Designing a minibinder for a LytR C-terminal domain

How does a small protein hold on to a surface crowded with positive charge? Our target, a LytR C-terminal domain-containing protein from a Gemmatimonadales bacterium, presents an arginine-rich helix beside a strand bearing aromatic side chains, with more arginines in the surrounding loops. A binder has to accommodate those charges, cover the greasy patches and satisfy the polar groups it buries.

The target: MALLARRSPEPPRSATPAIPEPGRRITVEVLNGTPRPGAARAGTRLLRRRGIDVVFYGNADSAVSATEIIVRRGETARGREVRAALGVGRIVLATDTLRRVDVSVVLGPDFTPAGEFYP

The 90-residue starting binder: MIYERNGYRFKIENGKIYSYDPNRKKWYPVFGNVNRPKGLQQPSLTEVDVLVEIFGKEKIIKRIENALKDKSLDEFSKERLEEIIEYLKA

Predicted complex (target, then binder):
Amino acid sequence: MALLARRSPEPPRSATPAIPEPGRRITVEVLNGTPRPGAARAGTRLLRRRGIDVVFYGNADSAVSATEIIVRRGETARGREVRAALGVGRIVLATDTLRRVDVSVVLGPDFTPAGEFYP
Amino acid sequence: MIYERNGYRFKIENGKIYSYDPNRKKWYPVFGNVNRPKGLQQPSLTEVDVLVEIFGKEKIIKRIENALKDKSLDEFSKERLEEIIEYLKA
């Protein structure tokens, strides 16, 4: 249902700010499913630079063989945005609203911190 | 007194804001330490917006600044609270 608003000619939007509008935020947790310490912190920093609202990072309960982007609530489009920001991962739908996040990222060995600069 | 909005529940006790965690069924200080594997989350920016609607931006900034004086804060919490202040002052 659209709200009535007085319309004026709409100027071209200036460059989209890095911070998403409140209704467009994606809230994530980042879990390290690799044997490498610090992967979750690295993933968190990457995602935050790209506008993802990371509310926790820590260790996963079990290792994984590849990064999983688990959609906990909402549509799979949120998983695609997180994958685009992270650069890797398979999108899985496993709804669980009690986790209080839109997406859980479980980092696997395919996640390379600082990718382009890793020797 | 309990404040409820957008699925969040808050209360003020002893000058601190507490948030209800429905998974643990307990009240925890907002902007406190978090720990894993059963640690708490820091608030999302959406939750921060709700806190600002209820309590006012100046009060929320002041509480975060006071929380940052706690030298025992874990590294994630320090980074997150600084991020939230930057967001609120932008």
């Amino acid at each position: 249902m659209a709200l009535l608003a007085r319309r004026s000619p709409e100027p071209p939007r200036s460059a989209t700010p890095a911070i998403p509008e409140p209704g467009r935020r994606i809230t994530v947790e980042v879990l390290n499913g690799t044997p490498r310490p610090g992967a979750a912190r690295a993933g968190t920093r990457l995602l935050r630079r790209r506008g993802i609202d990371v509310v926790f990072y820590g260790n996963a309960d079990s290792a994984v063989s590849a990064t999983e982007i688990i959609v906990r609530r909402g549509e799979t489009a949120r998983g695609r945005e997180v994958r685009a920001a992270l650069g890797v991962g398979r999108i899985v739908l496993a709804t669980d609203t009690l986790r209080r996040v839109d997406v859980s990222v479980v980092l696997g060995p395919d996640f390379t911190p600082a990718g382009e600069f890793y020797p | 007194m309990i404040y409820e909005r957008n699925g969040y529940r808050f209360k003020i006790e002893n000058g601190k804001i507490y948030s209800y965690d429905p998974n643990r069924k307990k009240w925890y200080p907002v902007f406190g330490n978090v720990n894993r594997p059963k640690g708490l989350q820091q608030p999302s920016l959406t939750e921060v917006d709700v806190l600002v609607e209820i309590f006012g931006k100046e009060k929320i900034i002041k509480r975060i600044e006071n929380a940052l004086k706690d030298k025992s804060l874990d590294e994630f919490s320090k980074e997150r609270l600084e991020e939230i202040i930057e967001y609120l002052k932008a």

Every structure and effect on binding here comes from computation, not experiment. Each mutant is built on the running best and compared with it.

Mutant 1. Applied to the starting design, R36->Y, L45->N, E79->Q and R80->G are predicted to strongly disfavor binding. Before the change, the binder's loop residue R36 rests on target F56, and its L45, in helix 1, lies against target R25 and D53. In helix 3, E79 pairs with target R41 and R45, and R80 with target D53. The mutant cannot be placed reliably, so its contacts are unknown, though losing those charge pairs is a plausible cost.

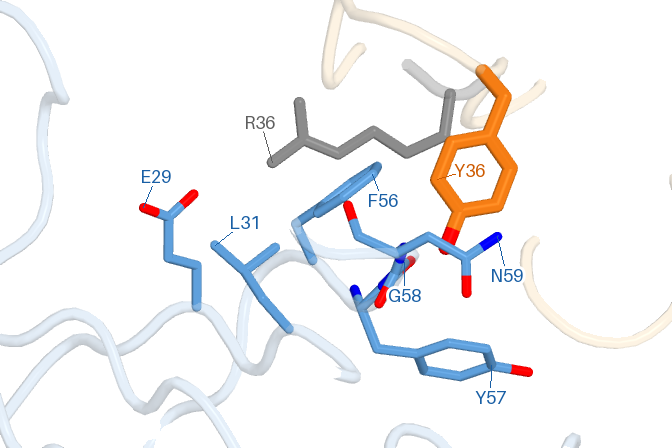
R36->Y near target F56, Y57 and N59, with the old side chain gray, the new one orange and target residues blue. Only one of the repeated predictions is pictured each time, with dashes for its possible hydrogen bonds; the description keeps to bonds found in a majority of the models.

Mutant 2. Following L40->V, the complex is predicted to be more stable. Leucine, in the binder's strand 5, only grazes target F56. With valine the binder shifts, and position 40 lies against target Y57 and makes a backbone-to-backbone hydrogen bond with it. Binder K38 gains a similar bond to target N59, while binder Q42 reaches target R48 and Y57. A shorter side chain may let the two backbones approach and pair. This becomes the running best.

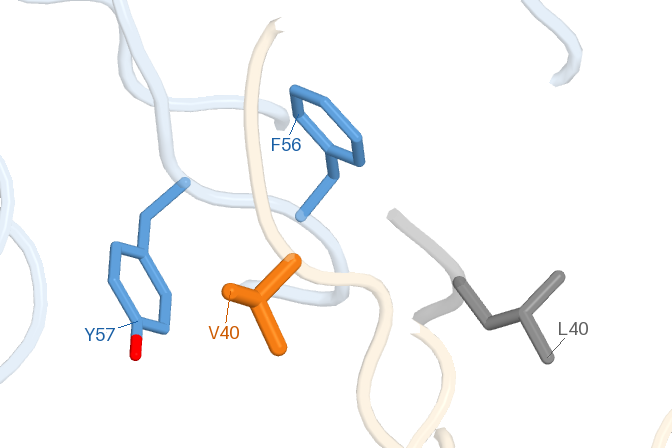
L40->V beside target F56 and Y57.

Mutant 3. The change is N23->D with S77->A, and the predicted hold on the target is tighter. The binder's loop residue 23 goes from leaning on target R100 to hardly meeting it, and position 77, in helix 3, has no lasting contact either way. Added negative charge may suit this basic surface, and alanine favors helices, but the contacts do not explain the gain. Both substitutions are kept.

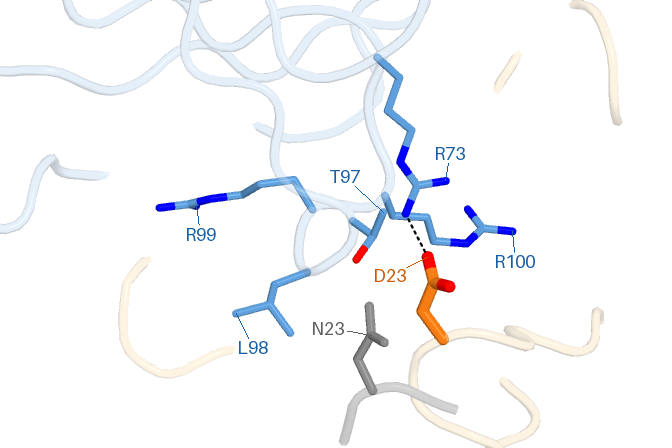
N23->D near target L98, R99 and R100.

Mutant 4. When Y8->F and Q41->R are modeled, the complex is greatly destabilized. Binder position 8, in strand 2, stays clear of the target. Binder Q41, in strand 5, only brushes target V55 and F56, whereas arginine there puts a positive charge near target R100. The binder moves, and its R36 leaves target F56. Repulsion may contribute, although the two substitutions are not separated.

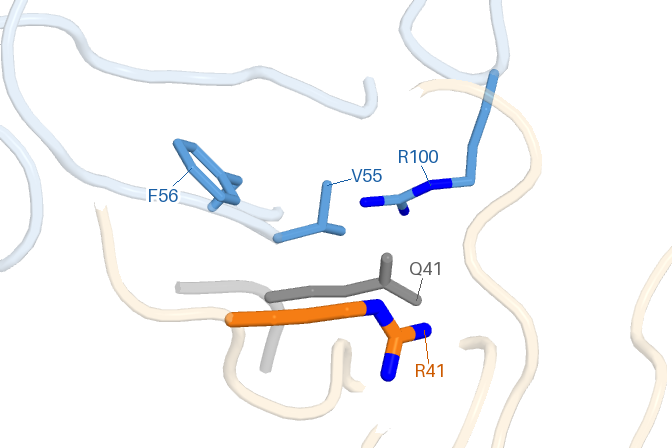
Q41->R with target V55, F56 and R100.

Mutant 5. In the D49->E, R80->Y mutant, the predicted interaction is weakened. Either acid at position 49, in the binder's helix 1, forms a salt bridge with target R25. Tyrosine at 80 still lies against target R48 and removes a like-charge pairing there, but gives up the bridge to target D53. The binder shifts and loses its backbone bonds to target Y57 and N59, suggesting that the bridge helps set its position.

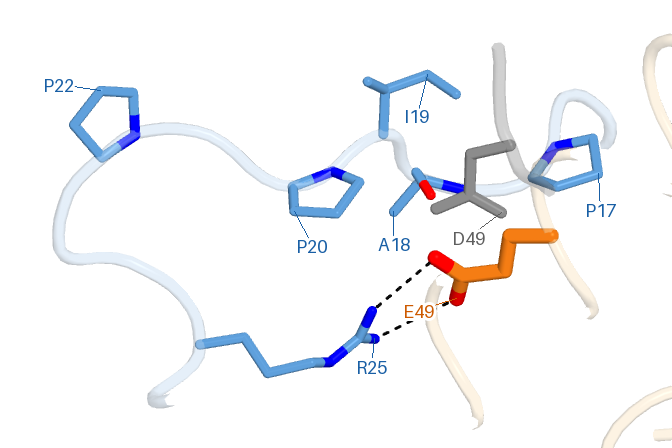
D49->E near target I19, P20 and R25.

Mutant 6. Applied to the running best, K38->V and E79->Q strongly disfavor binding in the prediction. The binder's loop position 38 keeps its backbone bond to target N59, which needs no particular side chain. Neutral glutamine at 79, however, trades a salt bridge with target R45 for a glancing contact, and binder R36 comes off target F56. The lost charge pair is a likely contributor.

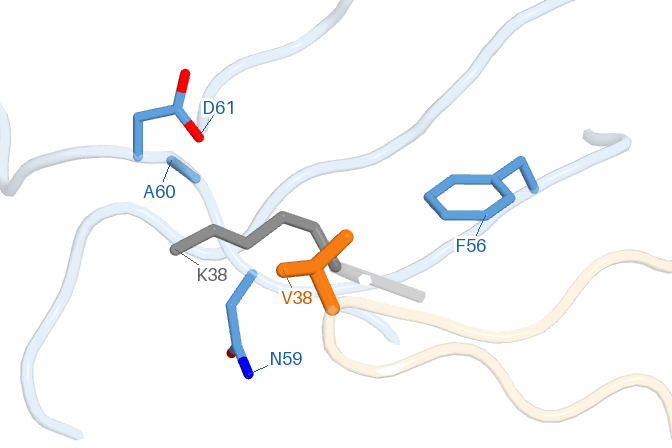
K38->V near target F56, N59 and D61.

Mutant 7. Following P22->S and Q42->N, the modeled complex is far less stable. The binder's loop position 22 merely skims target R100 in both forms. Its Q42, just past strand 5, hydrogen-bonds to target R48, pairs with the backbone of target V55 and lies on target Y57. Asparagine, one carbon shorter, retains only a faint touch on R48 as the binder shifts. Reach may matter here.

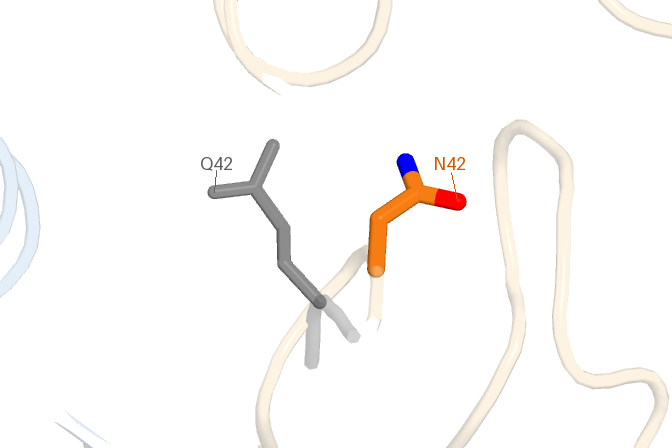
An overlay of the Q42->N substitution, with no target residue close enough to draw.

Mutant 8. With L45->N and R80->E, the binder's predicted hold is looser. Asparagine at 45 loses leucine's close fit against target R25 and D53, along with the backbone bond to D53. Glutamate at 80 abandons D53 and pairs with target R41 as the binder docks in a different orientation. A new salt bridge apparently does not make up for the lost contacts.

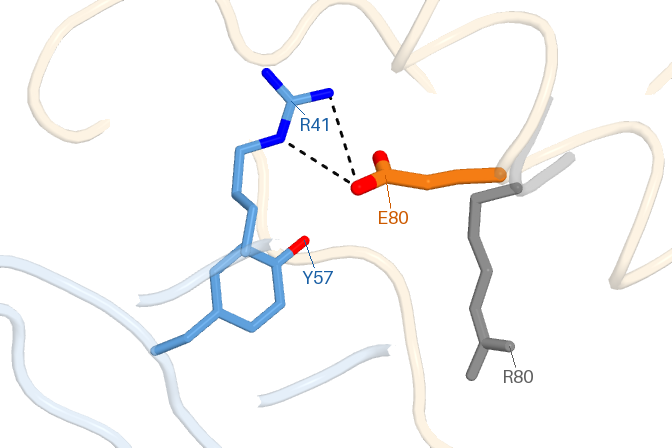
R80->E with target R41 and Y57.

Mutant 9. Modeling D21->W with Q42->Y greatly destabilizes the complex. Tryptophan, in the binder's strand 3, gains a contact with target R100 that aspartate lacks. Tyrosine at 42 preserves the contacts with target V55 and Y57 but drops the hydrogen bond to target R48. Asparagine also loses that bond, which hints at its value, though removing a negative charge at 21 could matter too.

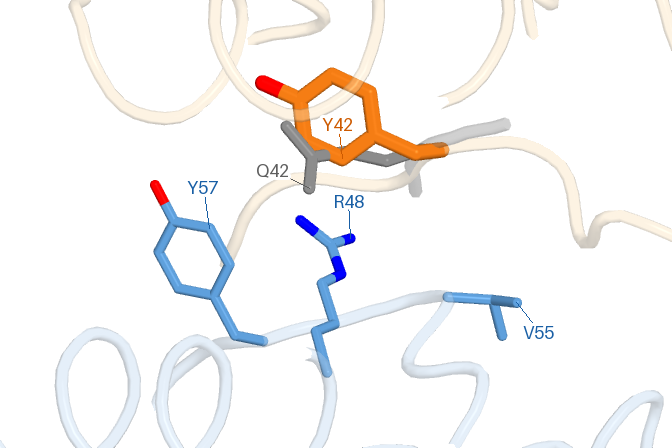
Q42->Y with target R48, V55 and Y57.

Mutant 10. In the mutant carrying G15->D, D49->E, F76->V and E82->K, the predicted interaction is strengthened. Valine at 76, in the binder's helix 3, fills phenylalanine's place among target R41, T44, R45 and Y57, and adds a backbone hydrogen bond to target R48. Binder E49 still pairs with target R25, while positions 15 (loop) and 82 (helix 3) make no sustained contact. Binder L45 now reaches target I19 and P20, and binder D74 meets target Y57 as Q42 leaves it. The smaller valine may allow closer seating, but credit belongs to the group, and all four are carried forward.

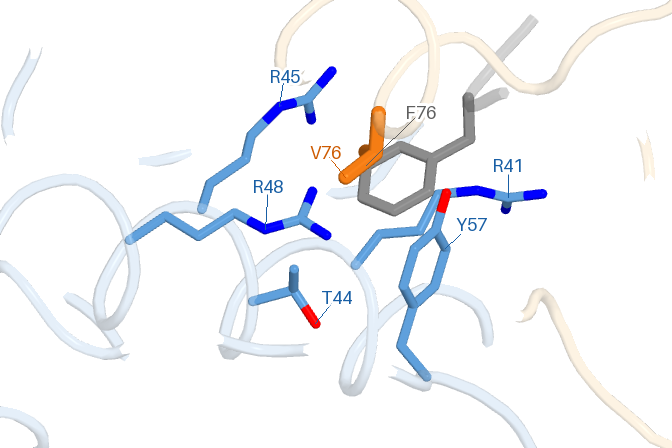
F76->V among target R41, T44, R45, R48 and Y57.

Mutant 11. Applied to the running best, Q41->E is predicted to strongly disfavor binding. The binder's glutamine hydrogen-bonds to the backbone of target V55, whereas glutamate lies against target Y57 and forms a salt bridge with target R41. The binder shifts, its R36 leaves target F56, and its K38 loses both target N59 and D61. Even on a basic surface, an added acid can cost more than it gains, here perhaps by pulling the strand out of register.

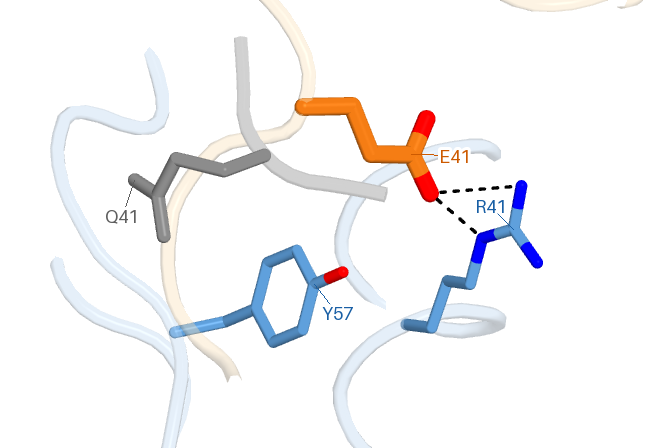
Binder Q41->E with target R41 and Y57.

Mutant 12. Following L45->P, E75->P, V76->I and E79->H, the complex is predicted to be much less stable. Binder position 45 keeps only its packing against target D53. In helix 3, positions 75 and 79 both lose salt bridges to target R45, and isoleucine at 76 leaves valine's niche as the binder moves. Proline cannot donate a backbone hydrogen bond and can distort helices, so several causes are possible.

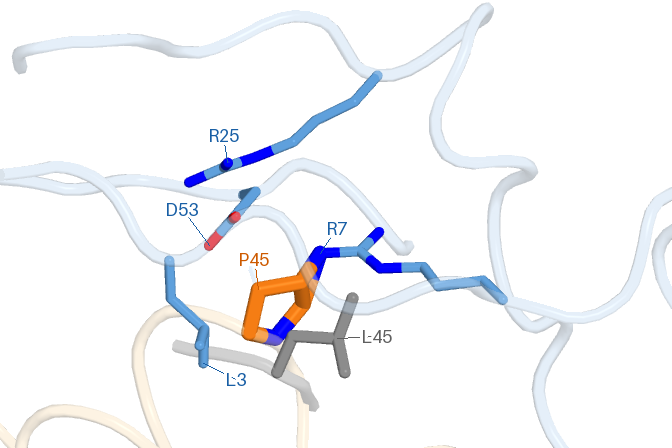
L45->P near target R25 and D53.

Mutant 13. The change is P22->K with V40->N, and the predicted hold is tighter. Lysine at 22 gives up proline's contact with target R100. Asparagine at 40 retains both the packing and the backbone bond with target Y57, so this position need not be hydrophobic. Binder Q41, Q42 and E47 now engage R100 through packing, a backbone hydrogen bond and a salt bridge, respectively, which may outweigh binder E75 losing target R45. Both substitutions join the running best.

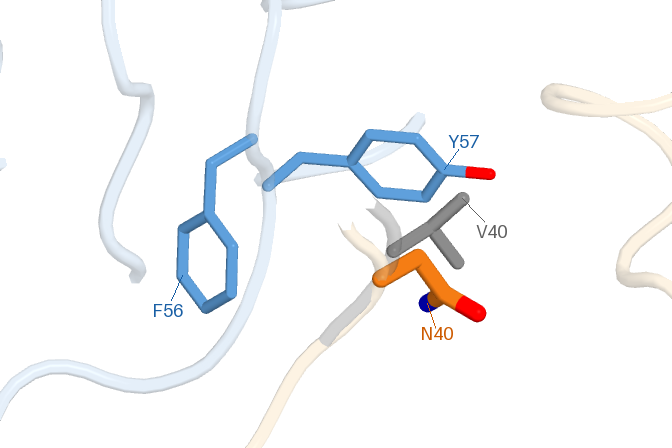
V40->N beside target F56 and Y57.

Mutant 14. When V76->R, R80->A, E86->W and Y87->Q are modeled together, the complex is severely destabilized. No trustworthy arrangement emerges for these helix 3 substitutions. Arginine at 76 would crowd a niche lined by the target's own arginines, alanine at 80 cannot pair with target D53, and binder Y87 no longer has a ring to lay on target I19. Binder E86 has no steady contact to lose.

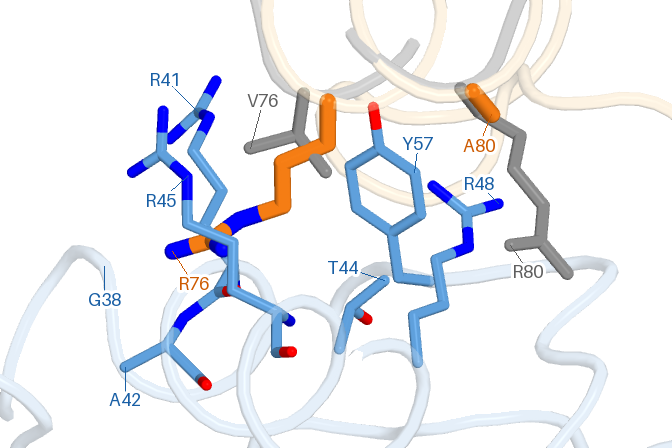
V76->R and R80->A near target R41, R45, R48 and Y57.

Mutant 15. In the D23->E mutant, the predicted interaction is essentially preserved. The binder's aspartate scarcely meets target L98. The longer glutamate rests on target R99 but also approaches the negative target D96, and the two effects may cancel. The running best keeps D23.

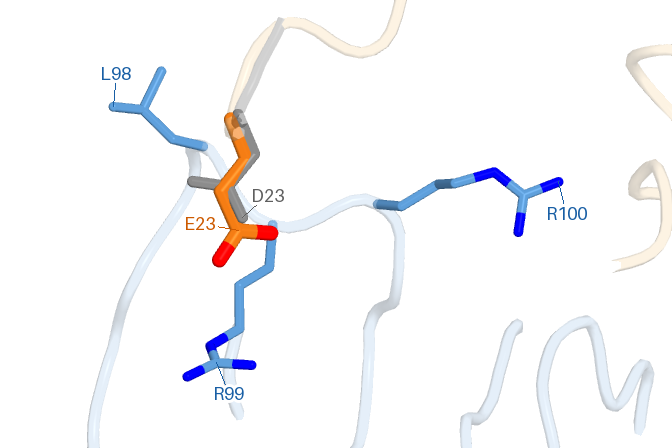
D23->E near target L98, R99 and R100.

Mutant 16. Applied to the running best, Y87->K disfavors predicted binding. Lysine still touches target I19 from the end of helix 3, but binder Q41 and Q42 lose their contacts with target R100, despite some gains elsewhere. A flexible, positive side chain probably suits this hydrophobic contact less well than a ring, though the more distant changes have no obvious explanation.

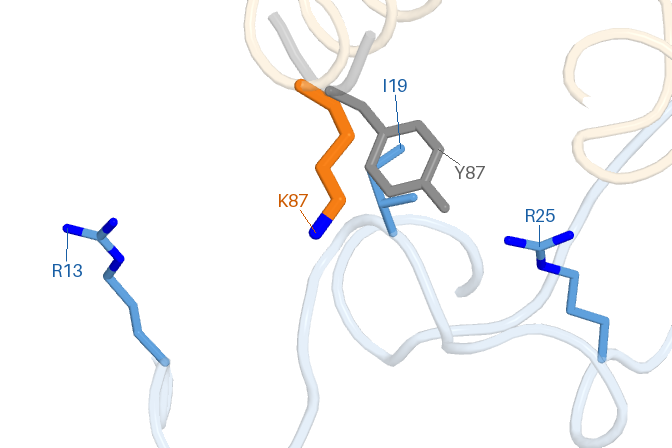
Y87->K near target R13, I19 and R25.

Mutant 17. Following Q41->L, P43->F, D74->L and Y87->E, the modeled complex is far less stable. The binder's new L41 and its loop residue F43 only skim the target. Its D74, in the loop before helix 3, has a salt bridge to target R41 and a hydrogen bond to target Y57, and leucine can make neither. Glutamate at 87 leaves target I19, and the binder shifts. The added hydrophobic side chains seem to find little to pack against.

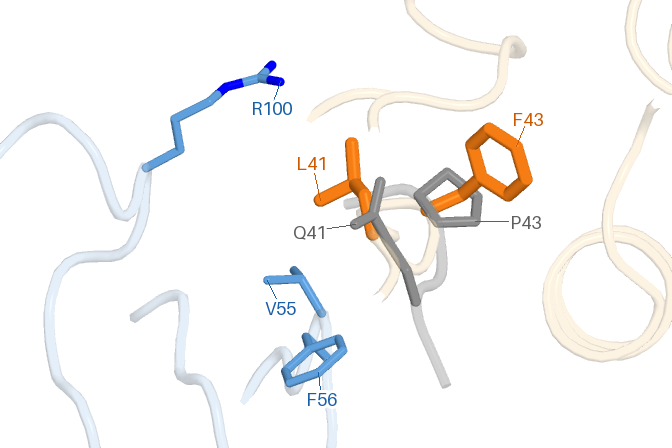
Q41->L and P43->F near target V55, F56 and R100.

Mutant 18. With Q41->W and A90->Y, the predicted hold is looser. Tryptophan at 41 spans target F56 and R100, while the binder's terminal residue 90 stays off the interface. However, binder Q42 and E47 lose their polar bonds to R100, even as binder D21 gains a salt bridge there. The bulky ring may disturb the arrangement around that arginine.

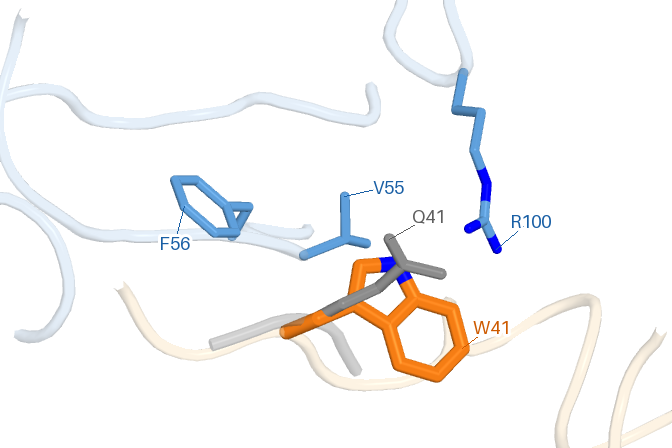
Q41->W with target V55, F56 and R100.

Mutant 19. Modeling L45->F, R80->L, E86->I and Y87->K greatly destabilizes the complex. Phenylalanine at 45 keeps the backbone bond to target D53 but none of leucine's packing. Leucine at 80 touches target R48 yet cannot pair with D53, lysine at 87 misses target I19, and position 86 remains out of contact. The binder shifts, perhaps because several neighboring supports go at once.

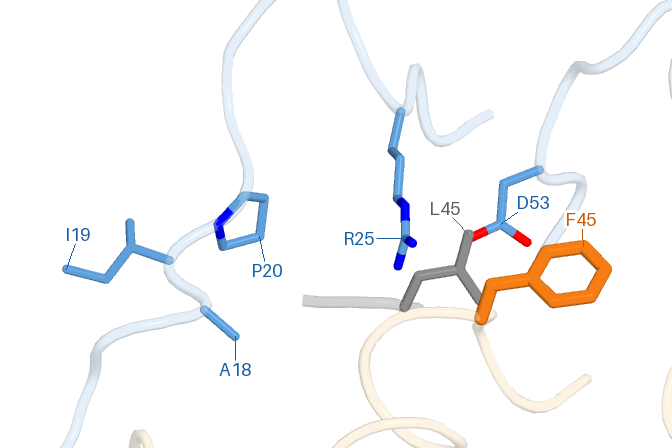
L45->F near target I19, P20, R25 and D53.

The best design overall is mutant 13, with a confidently modeled interface and much better predicted binding than the start. It carries G15->D, P22->K, N23->D, L40->N, D49->E, F76->V, S77->A and E82->K.

Its sequence: MIYERNGYRFKIENDKIYSYDKDRKKWYPVFGNVNRPKGNQQPSLTEVEVLVEIFGKEKIIKRIENALKDKSLDEVAKERLKEIIEYLKA

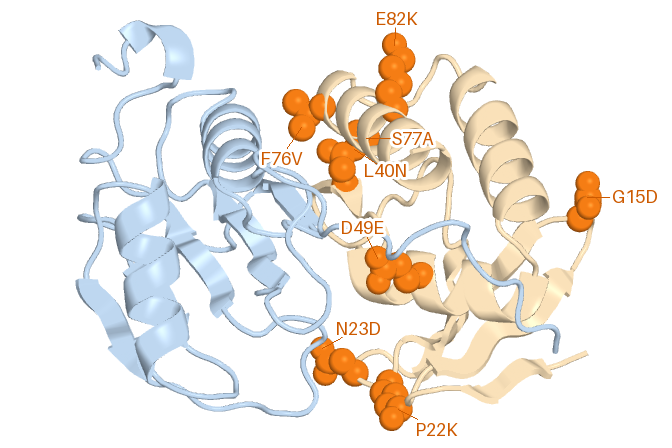
The final complex, with the target pale blue, the binder pale orange and the side chains that differ from the start as orange spheres.

What does this target want? The predictions favor backbone pairing of binder positions 38, 40 and 42 with target N59, Y57 and V55, with binder R36 resting on target F56. Position 40 does well with a compact side chain, valine or asparagine. Glutamine is preferred at 41, where charged and bulky replacements all appear in poorer designs, and at 42, where it reaches target R48.

Around that strand, the predictions favor charges with specific partners: binder E47 with target R100, E49 with target R25, D74 with target R41, E79 with target R45, and R80 with target D53. Nonpolar contacts come from binder leucine at 45 against target I19 and P20, valine at 76 between the target's helix and Y57, and tyrosine at 87 on target I19. Many of these preferences rest on grouped substitutions, and only L40->V improves the prediction in a test of its own.

The predictions argue against removing the paired charges, putting prolines in the contact helices, or adding charge or bulk at binder position 41. A new contact tends to be a poor trade when it displaces the backbone pairing and the salt bridges around it.